The target is a DUF5666 domain-containing protein from Acetobacteraceae.

Target sequence: MNRRDNLALLPILAGLAATPAMAQRRGPHGGLLAGSAGHEVELVAETTNVRIYLIDHGRVAAPRAGDTARLAIQEGQANRTVNLAASGDAFVAALDTPIVAGARVVVSGRMPDGHTVQGRFVMP

Starting antibody Fv, with heavy (H:) and light (L:) chains each numbered sequentially: VH: EVQLQESGPGLVQPSQSLSITCTVSGFSDDDYFVHWVRQSPGKGLEWLGVILGPEFTDYNAAFISRLSISKDNSKSQVFFKMNSLQTNDTAIYFCVRESFTDFALEYWGQGTLVTVSA VL: DVLMTQTPLSLPVSLGDQASISCRSSQTLSLSPDSTYLEWYLQKPGQSPKLLIYKGSNRPSGVPDRFSGSGSGTDFTLKISRVEAADLGVYYCFQGLHDPETFGGGTKLEIK

Modelled complex:
């Protein structure tokens, strides 16, 4: 059947699933990457925990001890904030509940040199 | 330089709604948290809620049924609305911008007195 | 809600004295050993509160070094090494870790 449009649609749909305009940038740990040139933040969200990496001119910059970061998470009708503490080369926190797909997330933090960084994400 | 200024009605009758506008100058391109705090003789300083652009809000559970916080598209104004005022809602109302570096309540408006009286 | 209890409620001093104000929280304000969510504010008559100390012990730019904060967990202290007339007013502690965020009841620093 020349109207085997189903076969042509399947490859097109697979190609459309990877559209660059909807794909957020990815960081060196496979998380979502955002921020301005030279001062970026990477969000790695897992089911029970979340990590934030500071990226200074393409390189991971360990947070200063005692620095904190914050997520503002909008999940439809449910909003929450999560405070993260510096631990090794990241800010870390446990999650009481997973961050749902489609949630809007704003990350706020401070580079070790004192510059602020903020990133906006839509969770895949 | 960040500056905040509240503009409110001054006098409100019981059961009416309160609307206060916070005008923010020295505005950054970044999203920022703006908090609302009130101060009354009976309860001292009370945290009411917070907004982060574009649409994140979080409210003190004690006020959530009658409070809404919003901001305009230019991000230069934050709006505070509280319904069903009673006399114990008489207070000075502040808008406060949080520091990005340390998340402290660093930039306070001058406050606006709201008196709830018949 | 996290209860923030300040003592004393009123602290009379002479100019030049050291002053010490206590704040206790009903829950820990430490997210980690180096991450304390405790702030101190001074409100002078007719003015808005002004930030003096954040994260338990840090002074923002422009706050004199005669102000020092200390403590961790649930027990915190603000010290003023040499009280000046400009230091008179009401001091509040504040926590922003637990929802809702809460203030202490205040400590009035005043001349004997």
């Amino acid at each position: 059947m020349n109207r085997r449009d189903n076969l042509a649609l399947l490859p097109i749909l697979a190609g459309l699933a990877a559209t660059p305009a909807m794909a957020q940038r990815r960081g060196p740990h496979g998380g979502l990457l955002a921020g301005s040139a030279g001062h970026e933040v990477e969000l790695v969200a897992e089911t029970t925990n979340v990590r934030i990496y500071l990226i200074d001119h393409g390189r991971v910059a360990a947070p200063r001890a005692g620095d904190t970061a914050r997520l503002a998470i909008q999940e439809g009708q449910a909003n929450r904030t999560v405070n993260l503490a510096a631990s090794g080369d990241a800010f870390v926190a446990a999650l009481d509940t997973p961050i749902v797909a489609g949630a809007r997330v704003v990350v706020s933090g401070r580079m070790p040199d004192g510059h602020t960084v903020q990133g906006r994400f839509v969770m895949p | 330089e960040v500056q905040l200024q509240e503009s409110g009605p001054g006098l409100v009758q019981p059961s009416q709604s309160l609307s206060i506008t916070c005008t923010v100058s020295g505005f950054s391109d970044d999203d920022y948290f703006v908090h609302w705090v009130r101060q009354s003789p009976g309860k001292g300083l009370e945290w009411l809620g917070v907004i982060l652009g574009p649409e994140f809000t979080d409210y003190n559970a004690a006020f959530i049924s009658r409070l809404s916080i919003s901001k305009d598209n230019s991000k230069s104004q934050v709006f505070f609305k509280m319904n069903s005022l009673q006399t114990n809602d008489t207070a000075i109302y502040f808008c406060v911008r949080e520091s990005f570096t340390d998340f402290a309540l660093e930039y306070w408006g001058q406050g606006t007195l709201v008196t709830v009286s018949a | 809600d996290v209860l923030m209890t300040q003592t004393p409620l009123s602290l009379p001093v002479s100019l030049g004295d050291q002053a010490s104000i206590s704040c206790r929280s009903s829950q820990t304000l430490s997210l980690s050993p180096d991450s304390t969510y405790l702030e101190w504010y001074l409100q002078k008559p007719g003015q808005s509160p002004k930030l003096l100390i954040y994260k338990g012990s840090n002074r923002p730019s422009g706050v004199p070094d005669r102000f020092s904060g200390s403590g961790s967990g649930t027990d915190f202290t603000l010290k003023i090494s040499r009280v000046e007339a400009a230091d008179l007013g009401v001091y509040y502690c504040f926590q922003g870790l637990h929802d809702p965020e809460t203030f202490g009841g205040g400590t009035k620093l005043e001349i004997k």

Every structure and change in binding here is a prediction, not a measurement.

## Variant 1: H:p.Phe56His

H:Phe56, in CDR-H2, packs against Ala72, Ile73, Asn79, Arg80 and Thr81 of the target (whose residues carry no prefix). The predicted outcome of H:p.Phe56His is a loss of engagement. No reliable pose emerges, but the smaller, more polar histidine probably covers this strand surface less well.

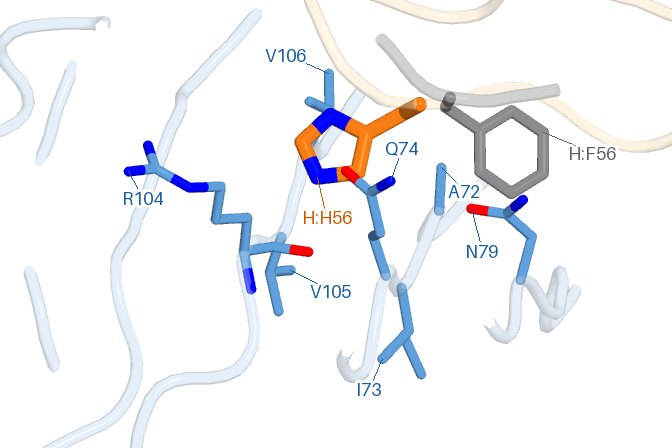
H:p.Phe56His near target Ala72, Ile73 and Asn79, with the old side chain gray, the new one orange and the target blue. These views use one predicted model apiece and draw its polar contacts as dashes; the discussion ignores those that don't recur across predictions.

## Variant 2: H:p.Pro54Tyr, H:p.Phe103Leu, L:p.Ser32Leu

H:Pro54 has no consistent contact, H:Phe103 rests on Ala69, Arg70 and Ser108, and L:Ser32 grazes Ala85. Together, these edits are likely detrimental to binding relative to the parent, the best design so far. The pose is uncertain. Losing the CDR-H3 ring may matter, but no edit can be singled out.

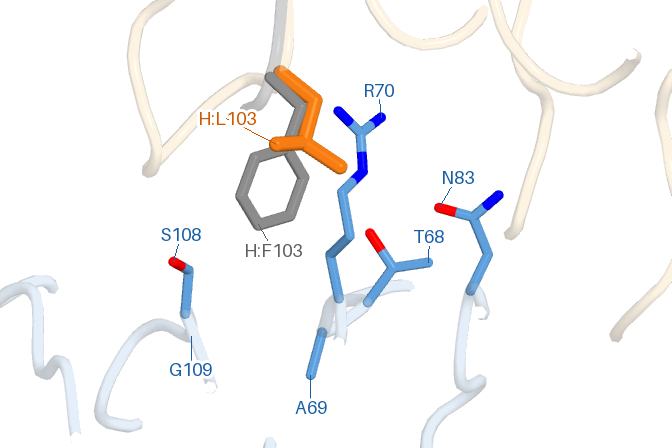
H:p.Phe103Leu, laid onto the parent's pose, near target Ala69, Arg70 and Ser108.

## Variant 3: H:p.Glu55Gly

H:Glu55 forms a salt bridge with Arg104. As a result of H:p.Glu55Gly, predicted affinity decreases. The complex cannot be modelled with confidence, though glycine plausibly costs both the charge pair and some loop rigidity.

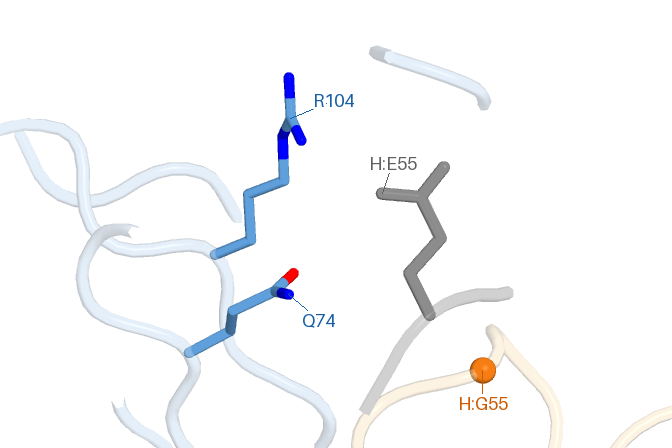
H:p.Glu55Gly beside target Gln74 and Arg104.

## Variant 4: H:p.Asp30Arg, H:p.Asp31Gly, H:p.Phe56Tyr

In CDR-H1, H:Asp30 brushes Thr116 and Gln118, while H:Asp31 makes a backbone hydrogen bond to Gln118 and a salt bridge with Arg120. H:Phe56 covers the patch around Ala72. The computed outcome is weaker engagement, with no dependable pose. Trading two acids for arginine and glycine near Arg120 looks unfavorable, although the tyrosine's added hydroxyl could also contribute.

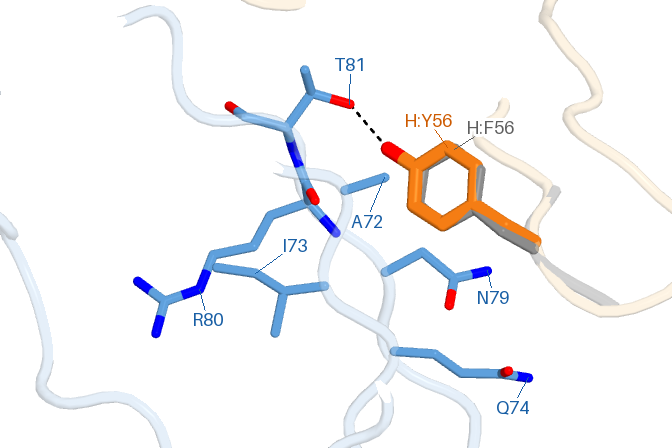
H:p.Phe56Tyr among target Ala72, Ile73, Asn79 and Thr81.

## Variant 5: H:p.Phe100Thr, H:p.Thr101Tyr, L:p.Leu31Met

H:Phe100 leans on Thr116, H:Thr101 on Arg110 and Thr116, and L:Leu31 on Asn83, Leu84 and Ala85. This combination is likely to harm binding. Its placement is unresolved, and with three packing residues reshaped at once, so is the cause.

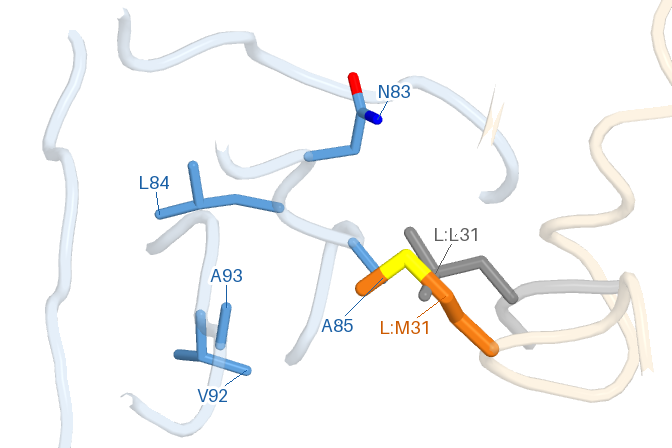
L:p.Leu31Met beside target Asn83, Leu84 and Ala85.

## Variant 6: H:p.Asp31Glu

H:p.Asp31Glu lengthens the acid that pairs with Arg120 and bonds through its backbone to Gln118. Predicted affinity holds, and the parent stays. Keeping the charge may be enough, but the pose is too uncertain to confirm the salt bridge.

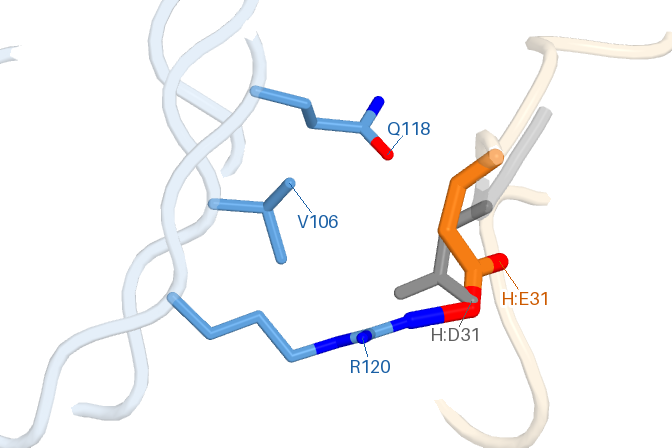
H:p.Asp31Glu near target Gln118 and Arg120.

## Variant 7: L:p.Leu97Glu

L:Leu97, in CDR-L3, only skims Asn83. The predicted outcome of L:p.Leu97Glu is a loss. There is no trustworthy pose, and so light a contact explains little; a charge may be poorly accommodated where a nonpolar residue sat.

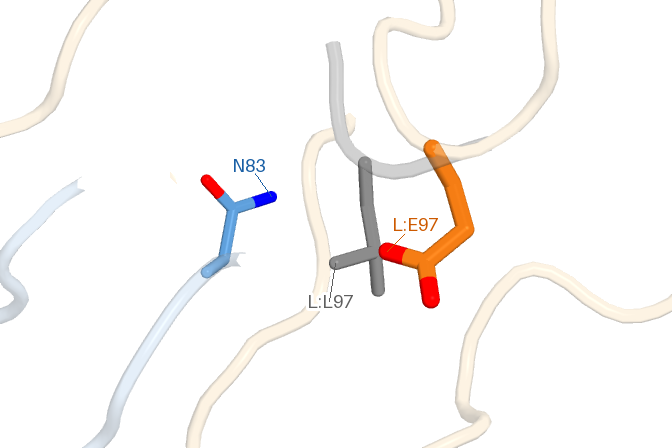
L:p.Leu97Glu next to target Asn83.

## Variant 8: H:p.Thr101Ser

H:Thr101, in CDR-H3, sits against Arg110 and Thr116. H:p.Thr101Ser is likely beneficial for binding, and this variant becomes the parent. Serine keeps the Arg110 contact but drops Thr116. The contacts alone do not explain the gain; shedding a methyl while keeping the hydroxyl may let the loop settle more easily.

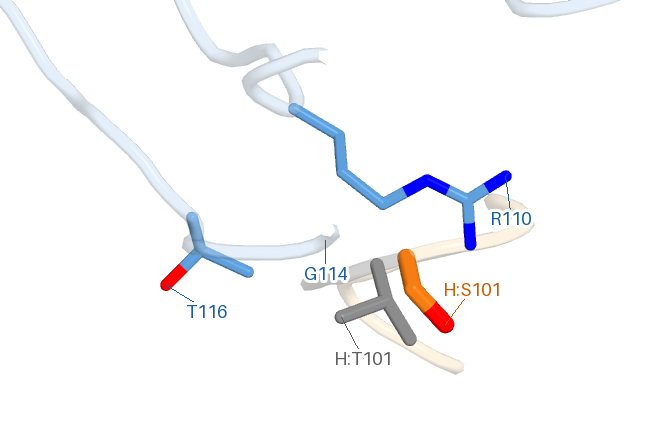
H:p.Thr101Ser near target Arg110 and Thr116.

## Variant 9: H:p.Phe56Leu

In the new parent, H:Phe56 lies against Ala72, Ile73, Asn79 and Arg80. As a result of H:p.Phe56Leu, predicted affinity falls sharply, and no convincing pose remains. Leucine is hydrophobic but branched, and histidine is flat but polar, so the patch seems to favor a broad, nonpolar ring.

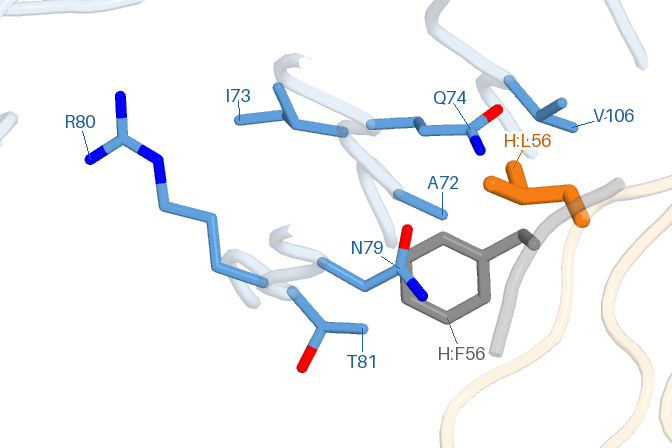
H:p.Phe56Leu among target Ala72, Ile73, Asn79 and Arg80.

## Variant 10: L:p.Glu101Tyr

L:Glu101, in CDR-L3, has no lasting contact with the target. The modelled outcome of L:p.Glu101Tyr is improved engagement, and the edit is carried forward. Tyrosine just reaches Arg70 and Thr81. Those contacts are faint, so the benefit may also come from removing an unpaired charge or supporting neighboring loops.

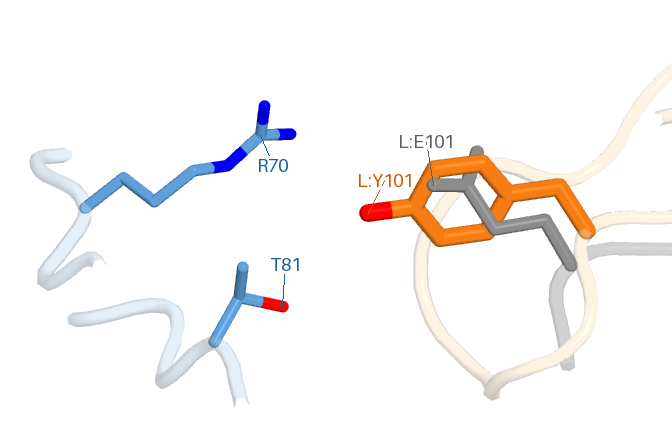
L:p.Glu101Tyr near target Arg70 and Thr81.

## Variant 11: H:p.Thr57Lys

H:Thr57 makes a backbone hydrogen bond to Asn79. H:p.Thr57Lys is likely neutral for binding, so the parent is unchanged. Lysine makes the same bond, which presumably depends little on the side chain.

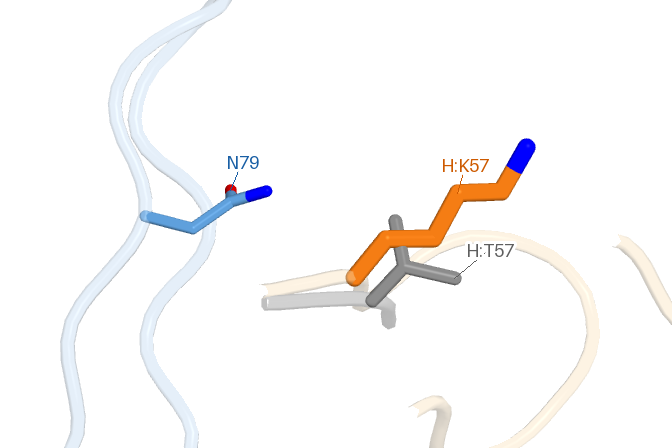
H:p.Thr57Lys beside target Asn79.

## Variant 12: H:p.Gly53Tyr

H:Gly53, in CDR-H2, makes no regular contact. As a result of H:p.Gly53Tyr, predicted affinity drops steeply. The tyrosine meets Val106, but H:Phe56 loses Thr81, both L:Tyr37 and L:Lys55 lose hydrogen bonds to Thr68, and L:Lys55 sits near the like-charged Arg110. With these neighbors, the bulky ring appears to shift the whole Fv.

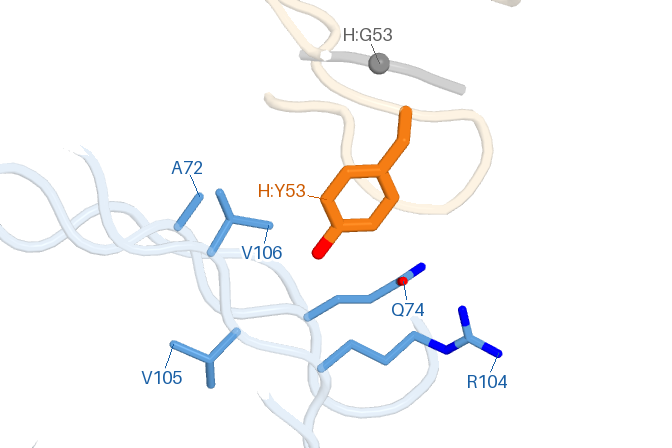
H:p.Gly53Tyr near target Gln74, Arg104 and Val106.

## Variant 13: H:p.Gly53Tyr, H:p.Thr57Lys, H:p.Asp58Leu

In the parent, H:Gly53 has no steady partner, H:Thr57 bonds to Asn79 through its backbone, and H:Asp58 grazes Asn79. The predicted outcome of the three edits is a large improvement, and all are carried forward.

H:Tyr53 now hydrogen-bonds to Gln74 and packs against Arg104. H:Lys57 keeps the backbone bond, and H:Leu58 rests on Asn79. Elsewhere, H:Glu55 gains a backbone bond to Asn79, H:Phe33 trades Ala72 for Thr81, and L:Leu31 reaches Thr68.

Alone, the tyrosine is predicted to be very costly and the lysine neutral, while the leucine is never tested separately. The edits may cooperate, seating CDR-H2 so that the ring finds a better place, but the credit belongs to the set.

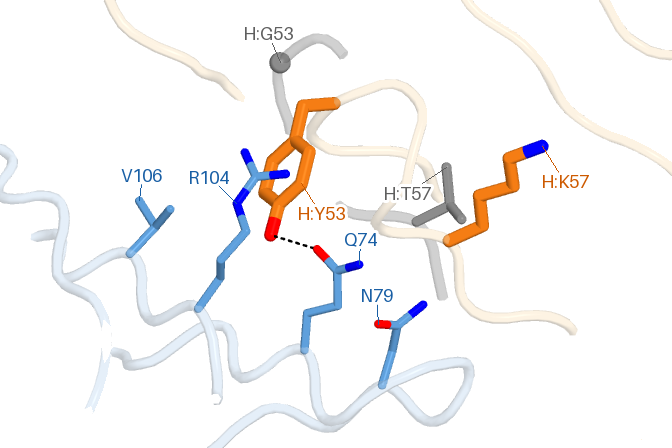
H:p.Gly53Tyr and H:p.Thr57Lys with target Gln74, Asn79 and Arg104.

## Variant 14: L:p.Leu97Phe

L:Leu97 still has only a glancing contact with Asn83. L:p.Leu97Phe is likely neutral for binding and is not kept. The ring gets no firmer hold on Asn83, and L:Ser35 loses contact with Gly66. This position seems to tolerate nonpolar bulk better than the earlier acid.

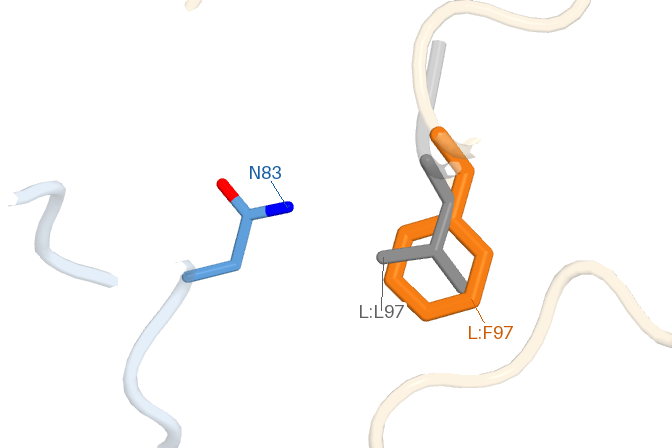
L:p.Leu97Phe next to target Asn83.

## Variant 15: H:p.Asp30Ala

H:Asp30 lightly touches Gln118 and Arg120. With H:p.Asp30Ala, predicted affinity holds, and the parent stays. Alanine brushes only Gln118, and L:Ser35 again leaves Gly66. This acid is probably dispensable because H:Asp31 supplies the salt bridge.

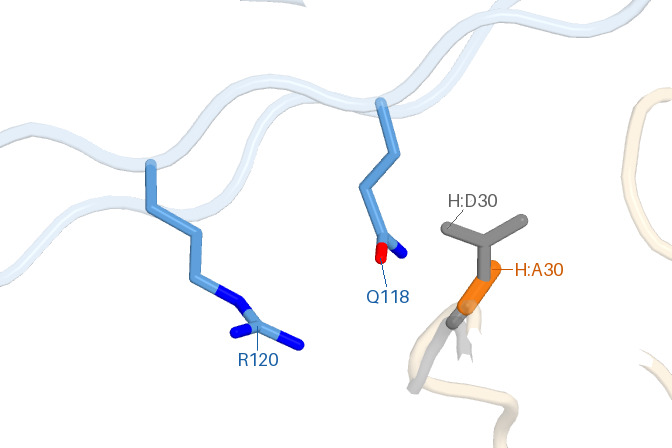
H:p.Asp30Ala near target Gln118 and Arg120.

## What the target favors

The best design is variant 13, carrying H:p.Gly53Tyr, H:p.Thr57Lys, H:p.Asp58Leu, H:p.Thr101Ser and L:p.Glu101Tyr. It has a confidently modelled interface and is predicted to bind far better than the start.

Final sequence: VH: EVQLQESGPGLVQPSQSLSITCTVSGFSDDDYFVHWVRQSPGKGLEWLGVILYPEFKLYNAAFISRLSISKDNSKSQVFFKMNSLQTNDTAIYFCVRESFSDFALEYWGQGTLVTVSA VL: DVLMTQTPLSLPVSLGDQASISCRSSQTLSLSPDSTYLEWYLQKPGQSPKLLIYKGSNRPSGVPDRFSGSGSGTDFTLKISRVEAADLGVYYCFQGLHDPYTFGGGTKLEIK

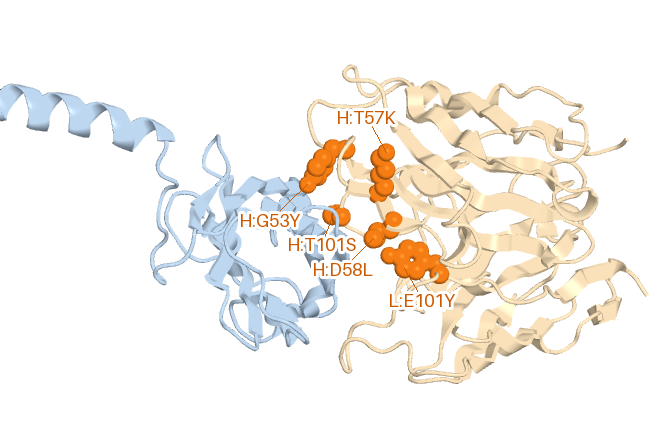
The final complex, with the target pale blue, the binder pale orange and the changed side chains as orange spheres.

The predictions favor a binder that meets the arginines on this target's strands with acids: H:Asp31 for Arg120, H:Glu55 for Arg104, H:Glu98 for Arg70 and H:Asp102 for Arg110. Among these charge pairs, phenylalanines at H:33, H:56, H:100 and H:103 provide flat packing surfaces, with the clearest evidence at H:56. On the light chain, L:Leu31 covers Asn83 to Ala85, while L:Tyr37 and L:Lys55 hydrogen-bond to Thr68.

They also favor a small serine at H:101, which hydrogen-bonds to Arg110 in the final model, and tyrosine at L:101. Tyrosine at H:53 is favored only in company with H:Lys57 and H:Leu58. H:30, H:57 and L:97 allow some freedom. The changes to avoid, by these predictions, are replacing H:Phe56, removing the H:Glu55 side chain, putting an acid at L:97 and adding the H:53 ring on its own.